The target is a DUF3553 domain-containing protein from Alphaproteobacteria.

Target sequence: MAPDLMFSDSEIVTPGAWIRLPDQPDWGKGQVQSVVGPRVTVNFENRGKQVLNTHAIVLDVVQEARPPRG

Starting antibody Fv, with heavy (HC) and light (LC) chains each numbered sequentially: VH: EVKLLESGGGLVQPGGSQKLSCAASGFIYSDDDSSWVRQAPGKGLEWIGEINIIFGNINYTPSLKDKFIISRDNAKNTLYLQMSKVRSEDTALYYCARIGSDLRIYWGQGTTLTVSS VL: DIVMTQAAFSNPVTLGTSASISCRSSKSVPTLIIFAILYWYLQKPGQSPQLLIYQDANGASGVPDRFSSSGSGTDFTLRISRVEAEDVGVYYCAQLYSGQKTFGGGTKLEIK

Co-folded model of the target and the binder:
């Protein structure tokens, strides 16, 4: 089972989560910086900051965000 | 609150070197990109470069790549801009800016570098 | 290398009407899978730049909803509905692309 598919189950993409794009493996892993509707900003190891269209892309959550300390 | 304070400006002779500092303070800190931007008198904004705190890579405006060195000291929560062989066109107000995880940009008040002729 | 182009002056506008400020990028940010990362700033006389729009369309905290951004590819527009006297200043666009942020030259908003 792929427990970290954002849009298939209870998993959500939140700031601080680590993701990969299966269709863009050369981008490496990325850390989510913001989520605004279908716009997910991710800082990728090999492509820098990108704003993903989650209506058009499959992403895998590699590591969920740790709760913020407040 | 997040606060950014630039320092290290002042008068420098042509051909000289200078190191600017940007101290960050606040109790909520994120590992987001930190950058330097300058504005020459009467001119527009010019991005110099940034450091990606998450991965450590540094990106520069290509035409400025050999003039500036960006570095950081995480223990002091301070970003640096080292410049060399300054010229009169380097006279400007230098801002540090931090892009938070919410993609808001926090600016300092700037520090002025003046290159005497 | 991206060049962001703005006209130096807007068409003059009457208070209370709409203004548009254009910004053109020398490179298209394709695609079906990513959005352009565009920012808009206002620099009022004697002040530091203030962020108006981040990530293409998101209004910054405290910015009225009469500021909006649109566009894609190479052409981007900041719209200001119901222009007020306090909106006077220089508007800069900036695009983050391939790890580099590039500012446009700035557009001064003029009131009739």

Every structure and binding effect described here comes from a prediction model, with nothing measured in a lab.

Step 1. The thing to know about LC Gln55Asn with LC Asn58Trp is that the pair leaves the predicted interaction about where it was. In CDR-L2, Asn55 settles against target Arg39, which the glutamine only brushed, while the new tryptophan just grazes target Val36 and Arg39. A big ring probably adds little unless it gets buried. The starting sequence remains the working design.

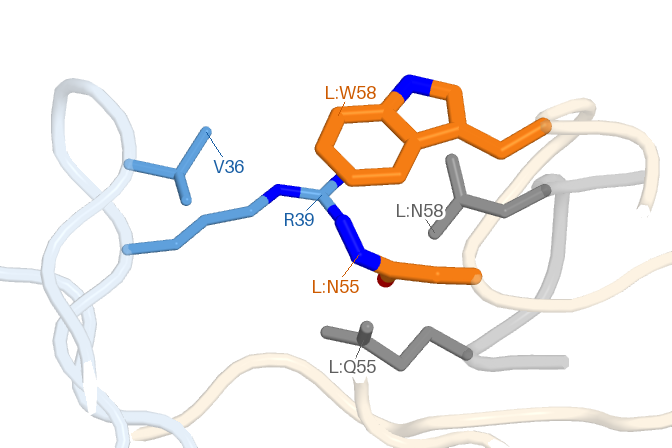
LC Gln55Asn and Asn58Trp near target Val36 and Arg39, with the old binder laid onto the new pose (old side chains gray, new ones orange, target residues blue). Only one of the repeated predictions is pictured each time, with dashes for its possible hydrogen bonds; the text follows the consensus of the predictions, so the two can differ.

Step 2. I'd call HC Leu103Phe plus LC Leu32Glu, Phe35Trp and Ile37Val roughly neutral for predicted binding. The pose shifts, and HC Phe103 reaches beyond target Lys49 to Thr41 and Val51. In CDR-L1, Trp35 trades target Leu52 for Pro38, and Val37 slips off target Val51. The backbone hydrogen bonds from LC 32 to target Asn53 and LC 35 to target Val51 survive, so those can tolerate different side chains. Nothing is kept.

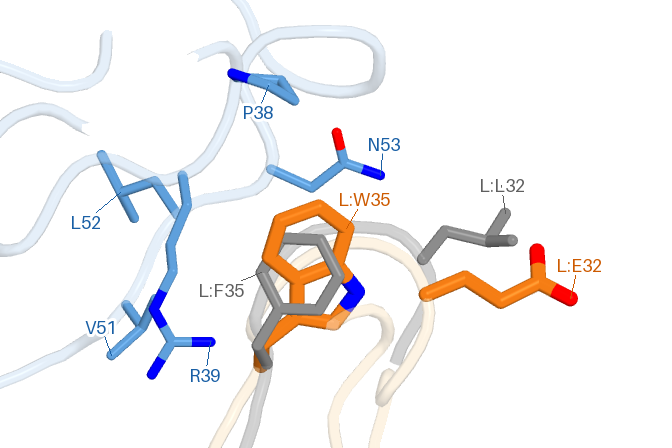
LC Phe35Trp and Leu32Glu with target Pro38, Arg39, Val51, Leu52 and Asn53.

Step 3. Owing to LC Leu32Lys, Ile34Lys, Ile37Gly and Leu96Ile, the modelled complex weakens. The variant can't be placed with confidence, so only the old contacts offer clues. LC Ile34 lay against target Trp27, and LC Ile37 against target Val51. Putting a charge at one and stripping the side chain from the other plausibly spoils that hydrophobic packing. The set is dropped.

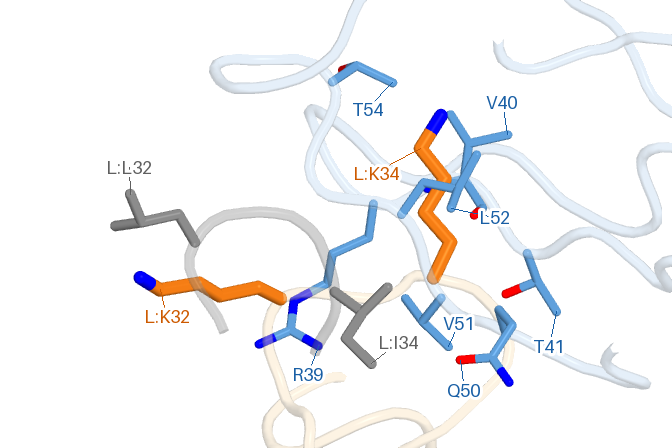
LC Ile34Lys and Leu32Lys on the earlier design's pose, with target Arg39, Thr41, Val51 and Leu52 among the residues drawn.

Step 4. A note on the binder: HC Ser101Leu and LC Phe35Arg together make it bind worse in the prediction. No reliable pose emerges. LC Phe35 covered target Arg39, Val51, Leu52 and Asn53, so an arginine would bring positive charge to a partly greasy site that is already positive. Leucine could also crowd target Gln33, where HC Ser101 rested. Neither mutation stays.

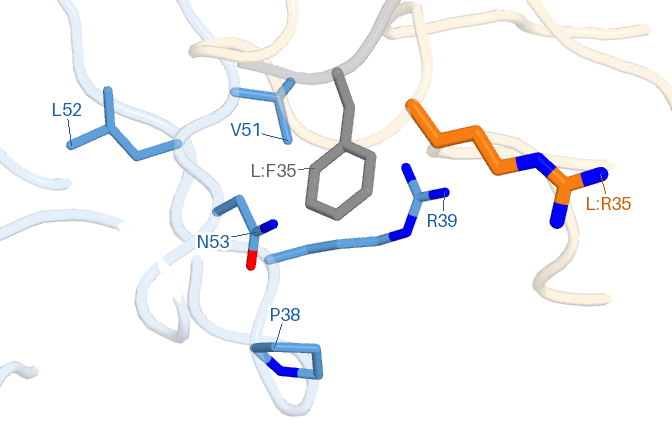
LC Phe35Arg on the earlier design's pose, beside target Pro38, Arg39, Val51, Leu52 and Asn53.

Step 5. It seems that HC Asp33Asn and Asn52Asp with LC Leu96Phe and Ser98Asp, when placed in the working design, favor predicted binding. In CDR-L3, Phe96 packs against target Lys49 and Val51, where leucine hardly reached the lysine. Asp98 turns an idle position into a salt bridge with target Arg47 and a hydrogen bond to Gln50. HC Asn57 also picks up the backbone of target Phe44 and Glu45.

The cost is that HC 33 loses its salt bridge to target Lys49, and both mutated HC positions give up hydrogen bonds to target Asn43. The gains apparently outweigh this, though no single mutation can be credited. All four enter the working design.

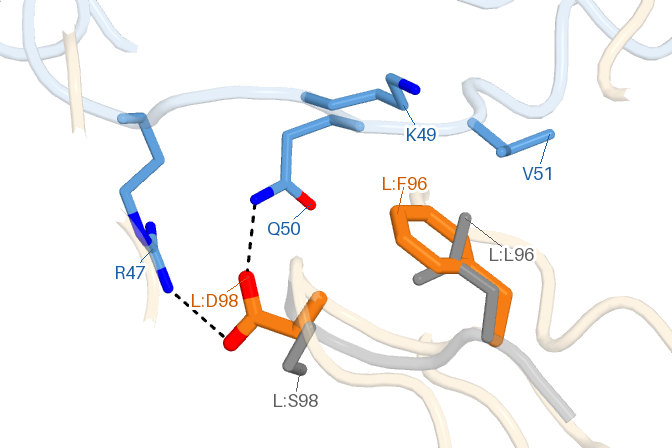
LC Ser98Asp and Leu96Phe with target Arg47, Lys49, Gln50 and Val51, the old binder laid onto the new pose.

Step 6. The short version for HC Leu103Asn with LC Phe35Leu: better binding is expected. By now HC 103, in CDR-H3, has no lasting target contact with either side chain. LC Leu35 keeps the backbone bond to target Val51 and most of the phenylalanine's packing, losing only Pro38. The site evidently doesn't need a ring, but the contacts don't explain the gain. Both are carried forward.

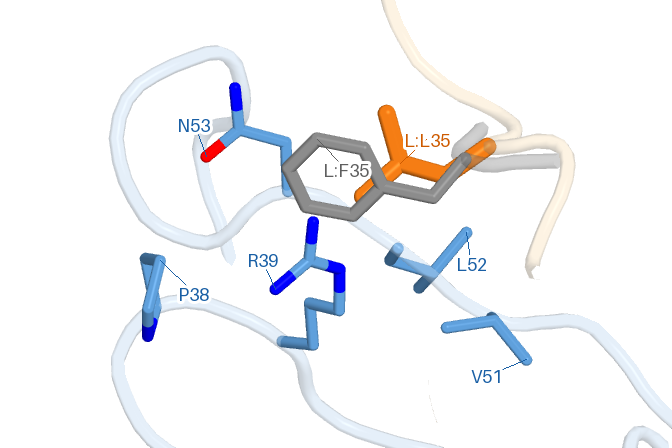
LC Phe35Leu with target Pro38, Arg39, Val51, Leu52 and Asn53.

Step 7. The thing to know about HC Phe55Gly with LC Ile33Val is that they greatly weaken the predicted interaction. HC Phe55, in CDR-H2, spreads across target Trp18, Lys29, Asn43, Phe44 and Glu45, and glycine loses all of that. LC Val33 keeps the isoleucine's backbone bond to target Asn53 and its packing on Ile57. I suspect the missing ring, although valine isn't tested alone. Both are discarded.

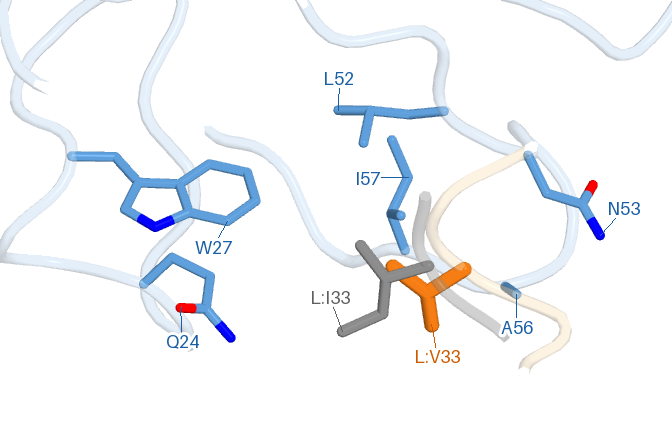
LC Ile33Val with target Gln24, Trp27, Leu52, Asn53, Ala56 and Ile57.

Step 8. I'd call HC Asp31Arg plus LC Ile33Val a heavy loser for predicted binding. There is no trustworthy pose. HC Asp31, in CDR-H1, only grazed target Gln33, so its contacts explain little. A long, positive side chain may fit poorly there, but the valine also featured in the previous loss and can't be cleared. The working design is unchanged.

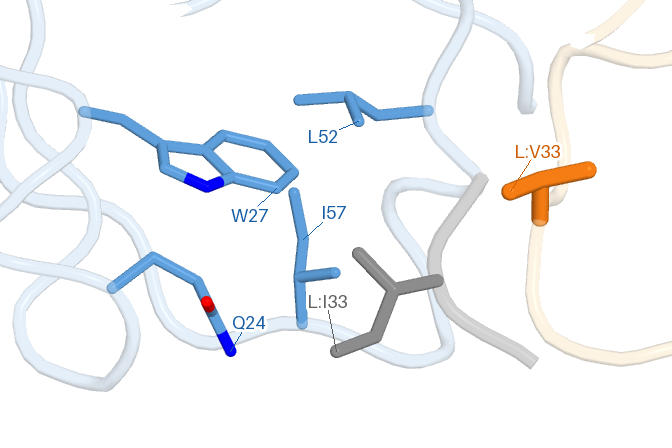
LC Ile33Val on the earlier design's pose, near target Gln24, Trp27, Leu52 and Ile57.

Step 9. Owing to HC Asp52Asn and Ile54Val with LC Leu32Ser and Gly99Leu, the computed complex weakens sharply. The pose moves and new contacts appear: HC Asn52 hydrogen-bonds to target Asn43 and the Phe44 backbone, LC Ser32 makes a backbone bond to target Asn53, and LC Leu99 meets target Arg47. However, HC Val54 loses the isoleucine's packing on target Trp18 and Gln31, and HC Asn33 and Asn57 lose their bonds to target Asn43 and Phe44, respectively. The new contacts seem a poor trade for the old seating, and none of these mutations is kept.

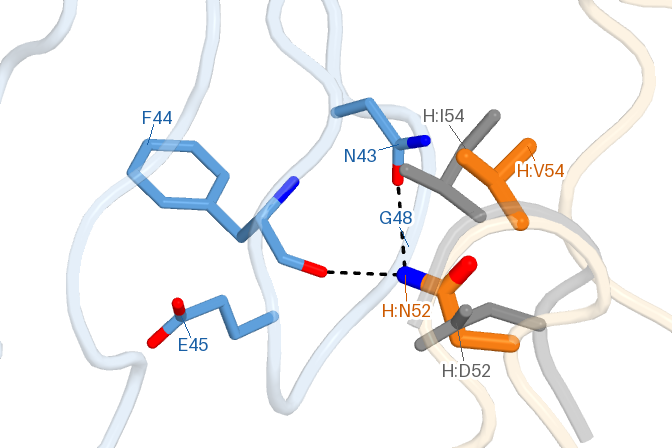
HC Asp52Asn and Ile54Val with target Asn43, Phe44, Glu45 and Gly48, the old binder laid onto the new pose.

Step 10. For the binder, HC Asp52Ile and Ile54Leu mean much worse predicted binding. In a shifted pose, Ile52 leaves target Asn43 for Asn46, Arg47 and Gly48, and Leu54 comes off target Trp18. LC Ile37 and Gln55 lose packing too. As in step 9, changing these two CDR-H2 positions goes with losing the Trp18 contact, suggesting that shape matters here as well as hydrophobicity. The pair is dropped.

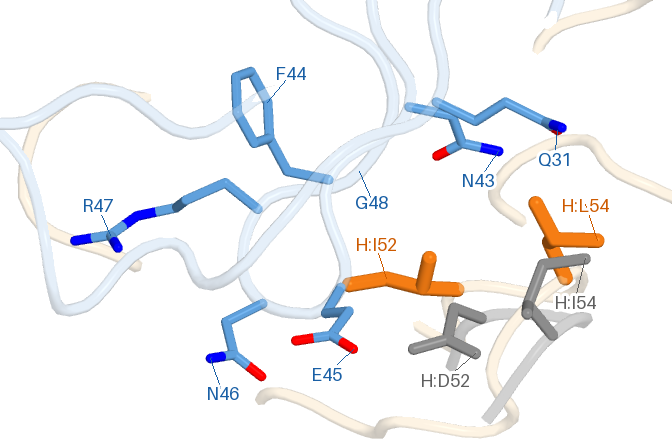
HC Asp52Ile and Ile54Leu with target Gln31 and Asn43 through Gly48, the old binder laid onto the new pose.

Step 11. It seems that HC Asp31Arg and Phe55Tyr, added to the working design, are strongly unfavorable to predicted binding. The model finds no convincing pose. Tyrosine's hydroxyl may lack room where the phenylalanine meets target Trp18 and Phe44. But Arg31 also accompanied the loss in step 8 and could be responsible by itself. Neither is retained.

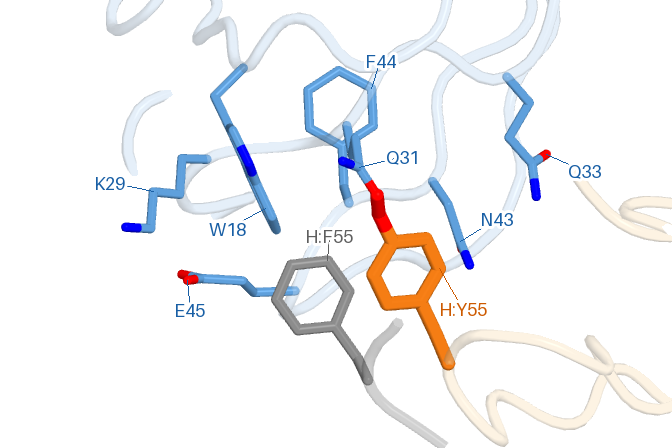
HC Phe55Tyr with target Trp18, Lys29, Gln31, Gln33, Asn43, Phe44 and Glu45.

Step 12. The short version for HC Asp31Phe, Asn33Lys and Phe55Tyr with LC Ile33Phe: likely far worse binding in the model. Again the pose is uncertain. HC Asn33 hydrogen-bonds to target Asn43 in the working design, and lysine would put extra length and positive charge near target Lys49. The other mutations all add bulk, so crowding is plausible too. All are set aside.

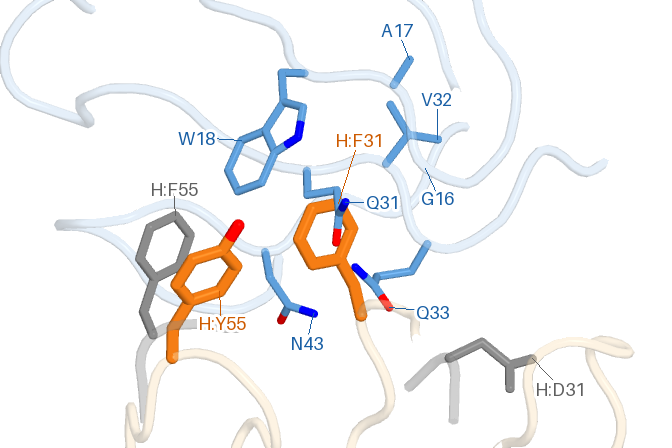
HC Phe55Tyr and Asp31Phe on the earlier design's pose, with target Trp18, Gln31, Gln33 and Asn43 among the residues drawn.

Step 13. The thing to know about HC Asp32Gly with LC Gln55Tyr is that they weaken the predicted interaction severely. No dependable pose results. Glycine removes the salt bridge that HC Asp32 makes with target Lys49 at this stage and may loosen CDR-H1. Tyrosine may be too large where LC Gln55 rests on target Val36. Either could account for it, and neither stays.

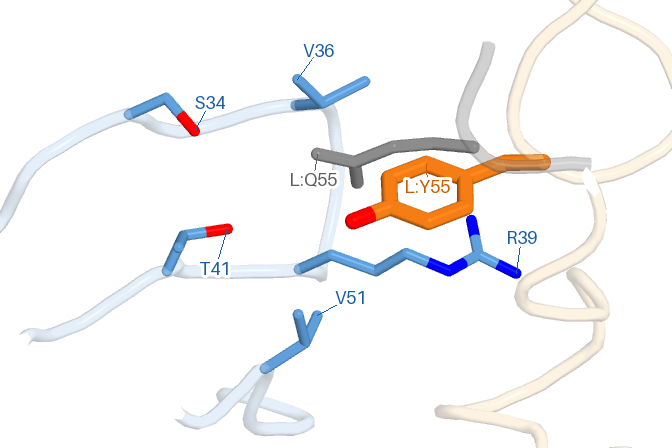
LC Gln55Tyr on the earlier design's pose, beside target Ser34, Val36, Arg39, Thr41 and Val51.

Step 14. I'd call HC Ile99Glu plus LC Ile37Val a winner for predicted binding. In CDR-H3, Ile99 hardly touched target Lys49, whereas Glu99 forms a salt bridge with it and a backbone bond to target Gln33. LC Val37 lets go of target Arg39 but holds Val51. HC Ser30 and Asp31 now engage target Gln31, while HC Ile54 loses that contact and LC Leu35 stops packing on target Val51. The charge pairing is the likeliest explanation, though it isn't isolated. Both join the working design.

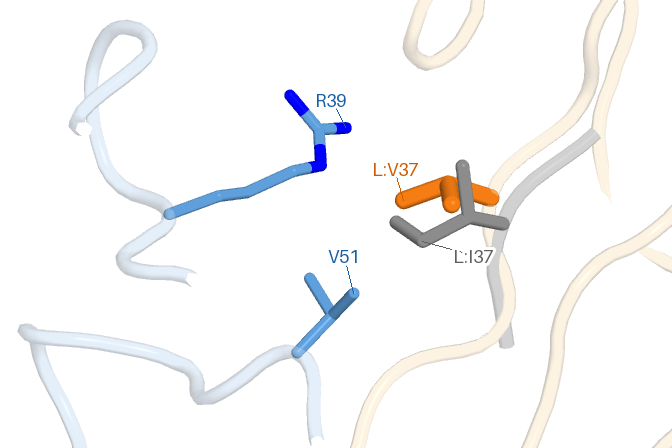
LC Ile37Val with target Arg39 and Val51.

Step 15. Owing to HC Tyr29Arg and Ser30Ala with LC Tyr54Phe and Asp98Gln, the modelled complex becomes much weaker. HC Ala30 can't make the serine's hydrogen bond to target Gln31, and HC Arg29 finds no partner. Neutral LC Gln98 loses the salt bridge to target Arg47 and the bond to Gln50, while framework LC Phe54 eases off target Val36. HC Glu50 also loses its salt bridge to target Lys49. So much lost polar pairing probably explains the drop, and the set is rejected.

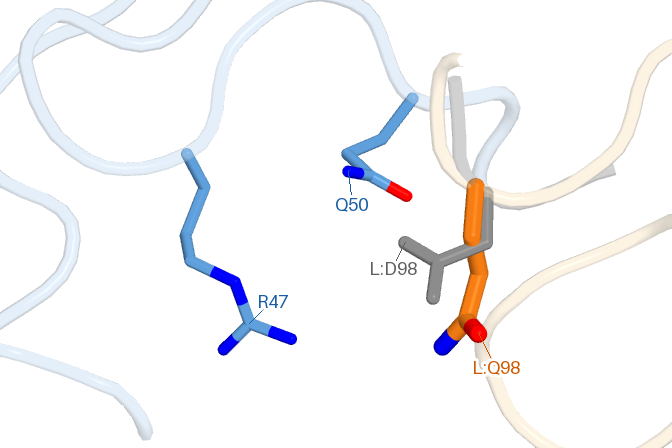
LC Asp98Gln with target Arg47 and Gln50.

Step 16. For the binder, HC Ser30Asn and Asn33His with LC Asp98Ser and Gly99Tyr spell far poorer predicted binding. The variant has no clear pose. Larger side chains may upset the hydrogen bonds from HC 30 to target Gln31 and from HC 33 to target Gln33 and Asn43. LC Ser98 gives up the charge facing target Arg47, and LC Tyr99 adds bulk near target Lys49 and Gln50. None is kept.

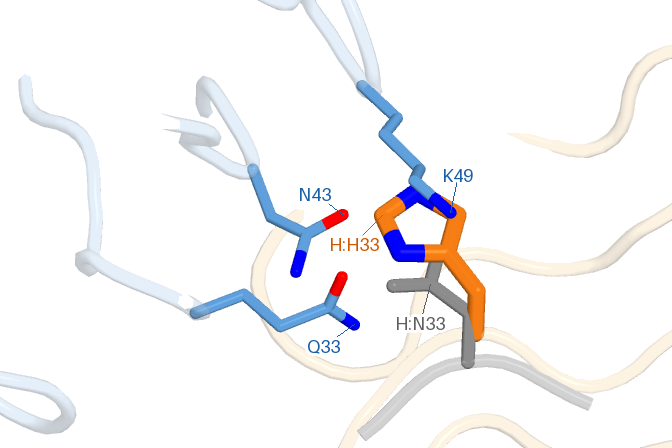
HC Asn33His on the earlier design's pose, with target Gln33, Asn43 and Lys49.

The best design is the one from step 14, which has a confident modelled interface and is predicted to bind far better than the start. It carries HC Asp33Asn, Asn52Asp, Ile99Glu and Leu103Asn, and LC Phe35Leu, Ile37Val, Leu96Phe and Ser98Asp.

Final sequence: VH: EVKLLESGGGLVQPGGSQKLSCAASGFIYSDDNSSWVRQAPGKGLEWIGEIDIIFGNINYTPSLKDKFIISRDNAKNTLYLQMSKVRSEDTALYYCAREGSDNRIYWGQGTTLTVSS VL: DIVMTQAAFSNPVTLGTSASISCRSSKSVPTLIILAVLYWYLQKPGQSPQLLIYQDANGASGVPDRFSSSGSGTDFTLRISRVEAEDVGVYYCAQFYDGQKTFGGGTKLEIK

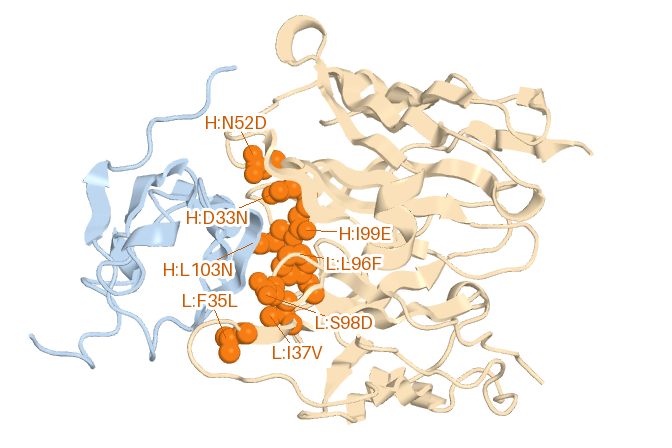
The whole final complex, with the target pale blue, the binder pale orange and side chains that differ from the start as orange spheres.

So what does this target want? The predictions favor acids facing its basic residues: HC Glu50 and Glu99 at target Lys49, LC Asp98 at target Arg47, and LC Asp56 at target Arg39. Around target Gln31, Gln33 and Asn43, they favor small hydrogen-bonding residues, namely HC Ser30, Asp31 and Asn33, with HC Asp52 against target Asn43 and HC Asn57 holding the target's Phe44 and Glu45 backbone.

For packing, they favor HC Ile54 and Phe55 over target Trp18, and LC Phe96 against target Lys49 and Val51. CDR-L1 does well with aliphatic side chains at LC 33, 34, 35 and 37, covering target Ile57, Trp27, Leu52 and Val51 while its backbone pairs with the target strand at Val51 and Asn53.

The predictions argue against adding positive charge to CDR-H1 or CDR-L1, putting glycine at contact positions, reshaping HC 52, 54 and 55, or neutralizing LC Asp98. Every step changed several residues at once, so these preferences are inferred from combinations.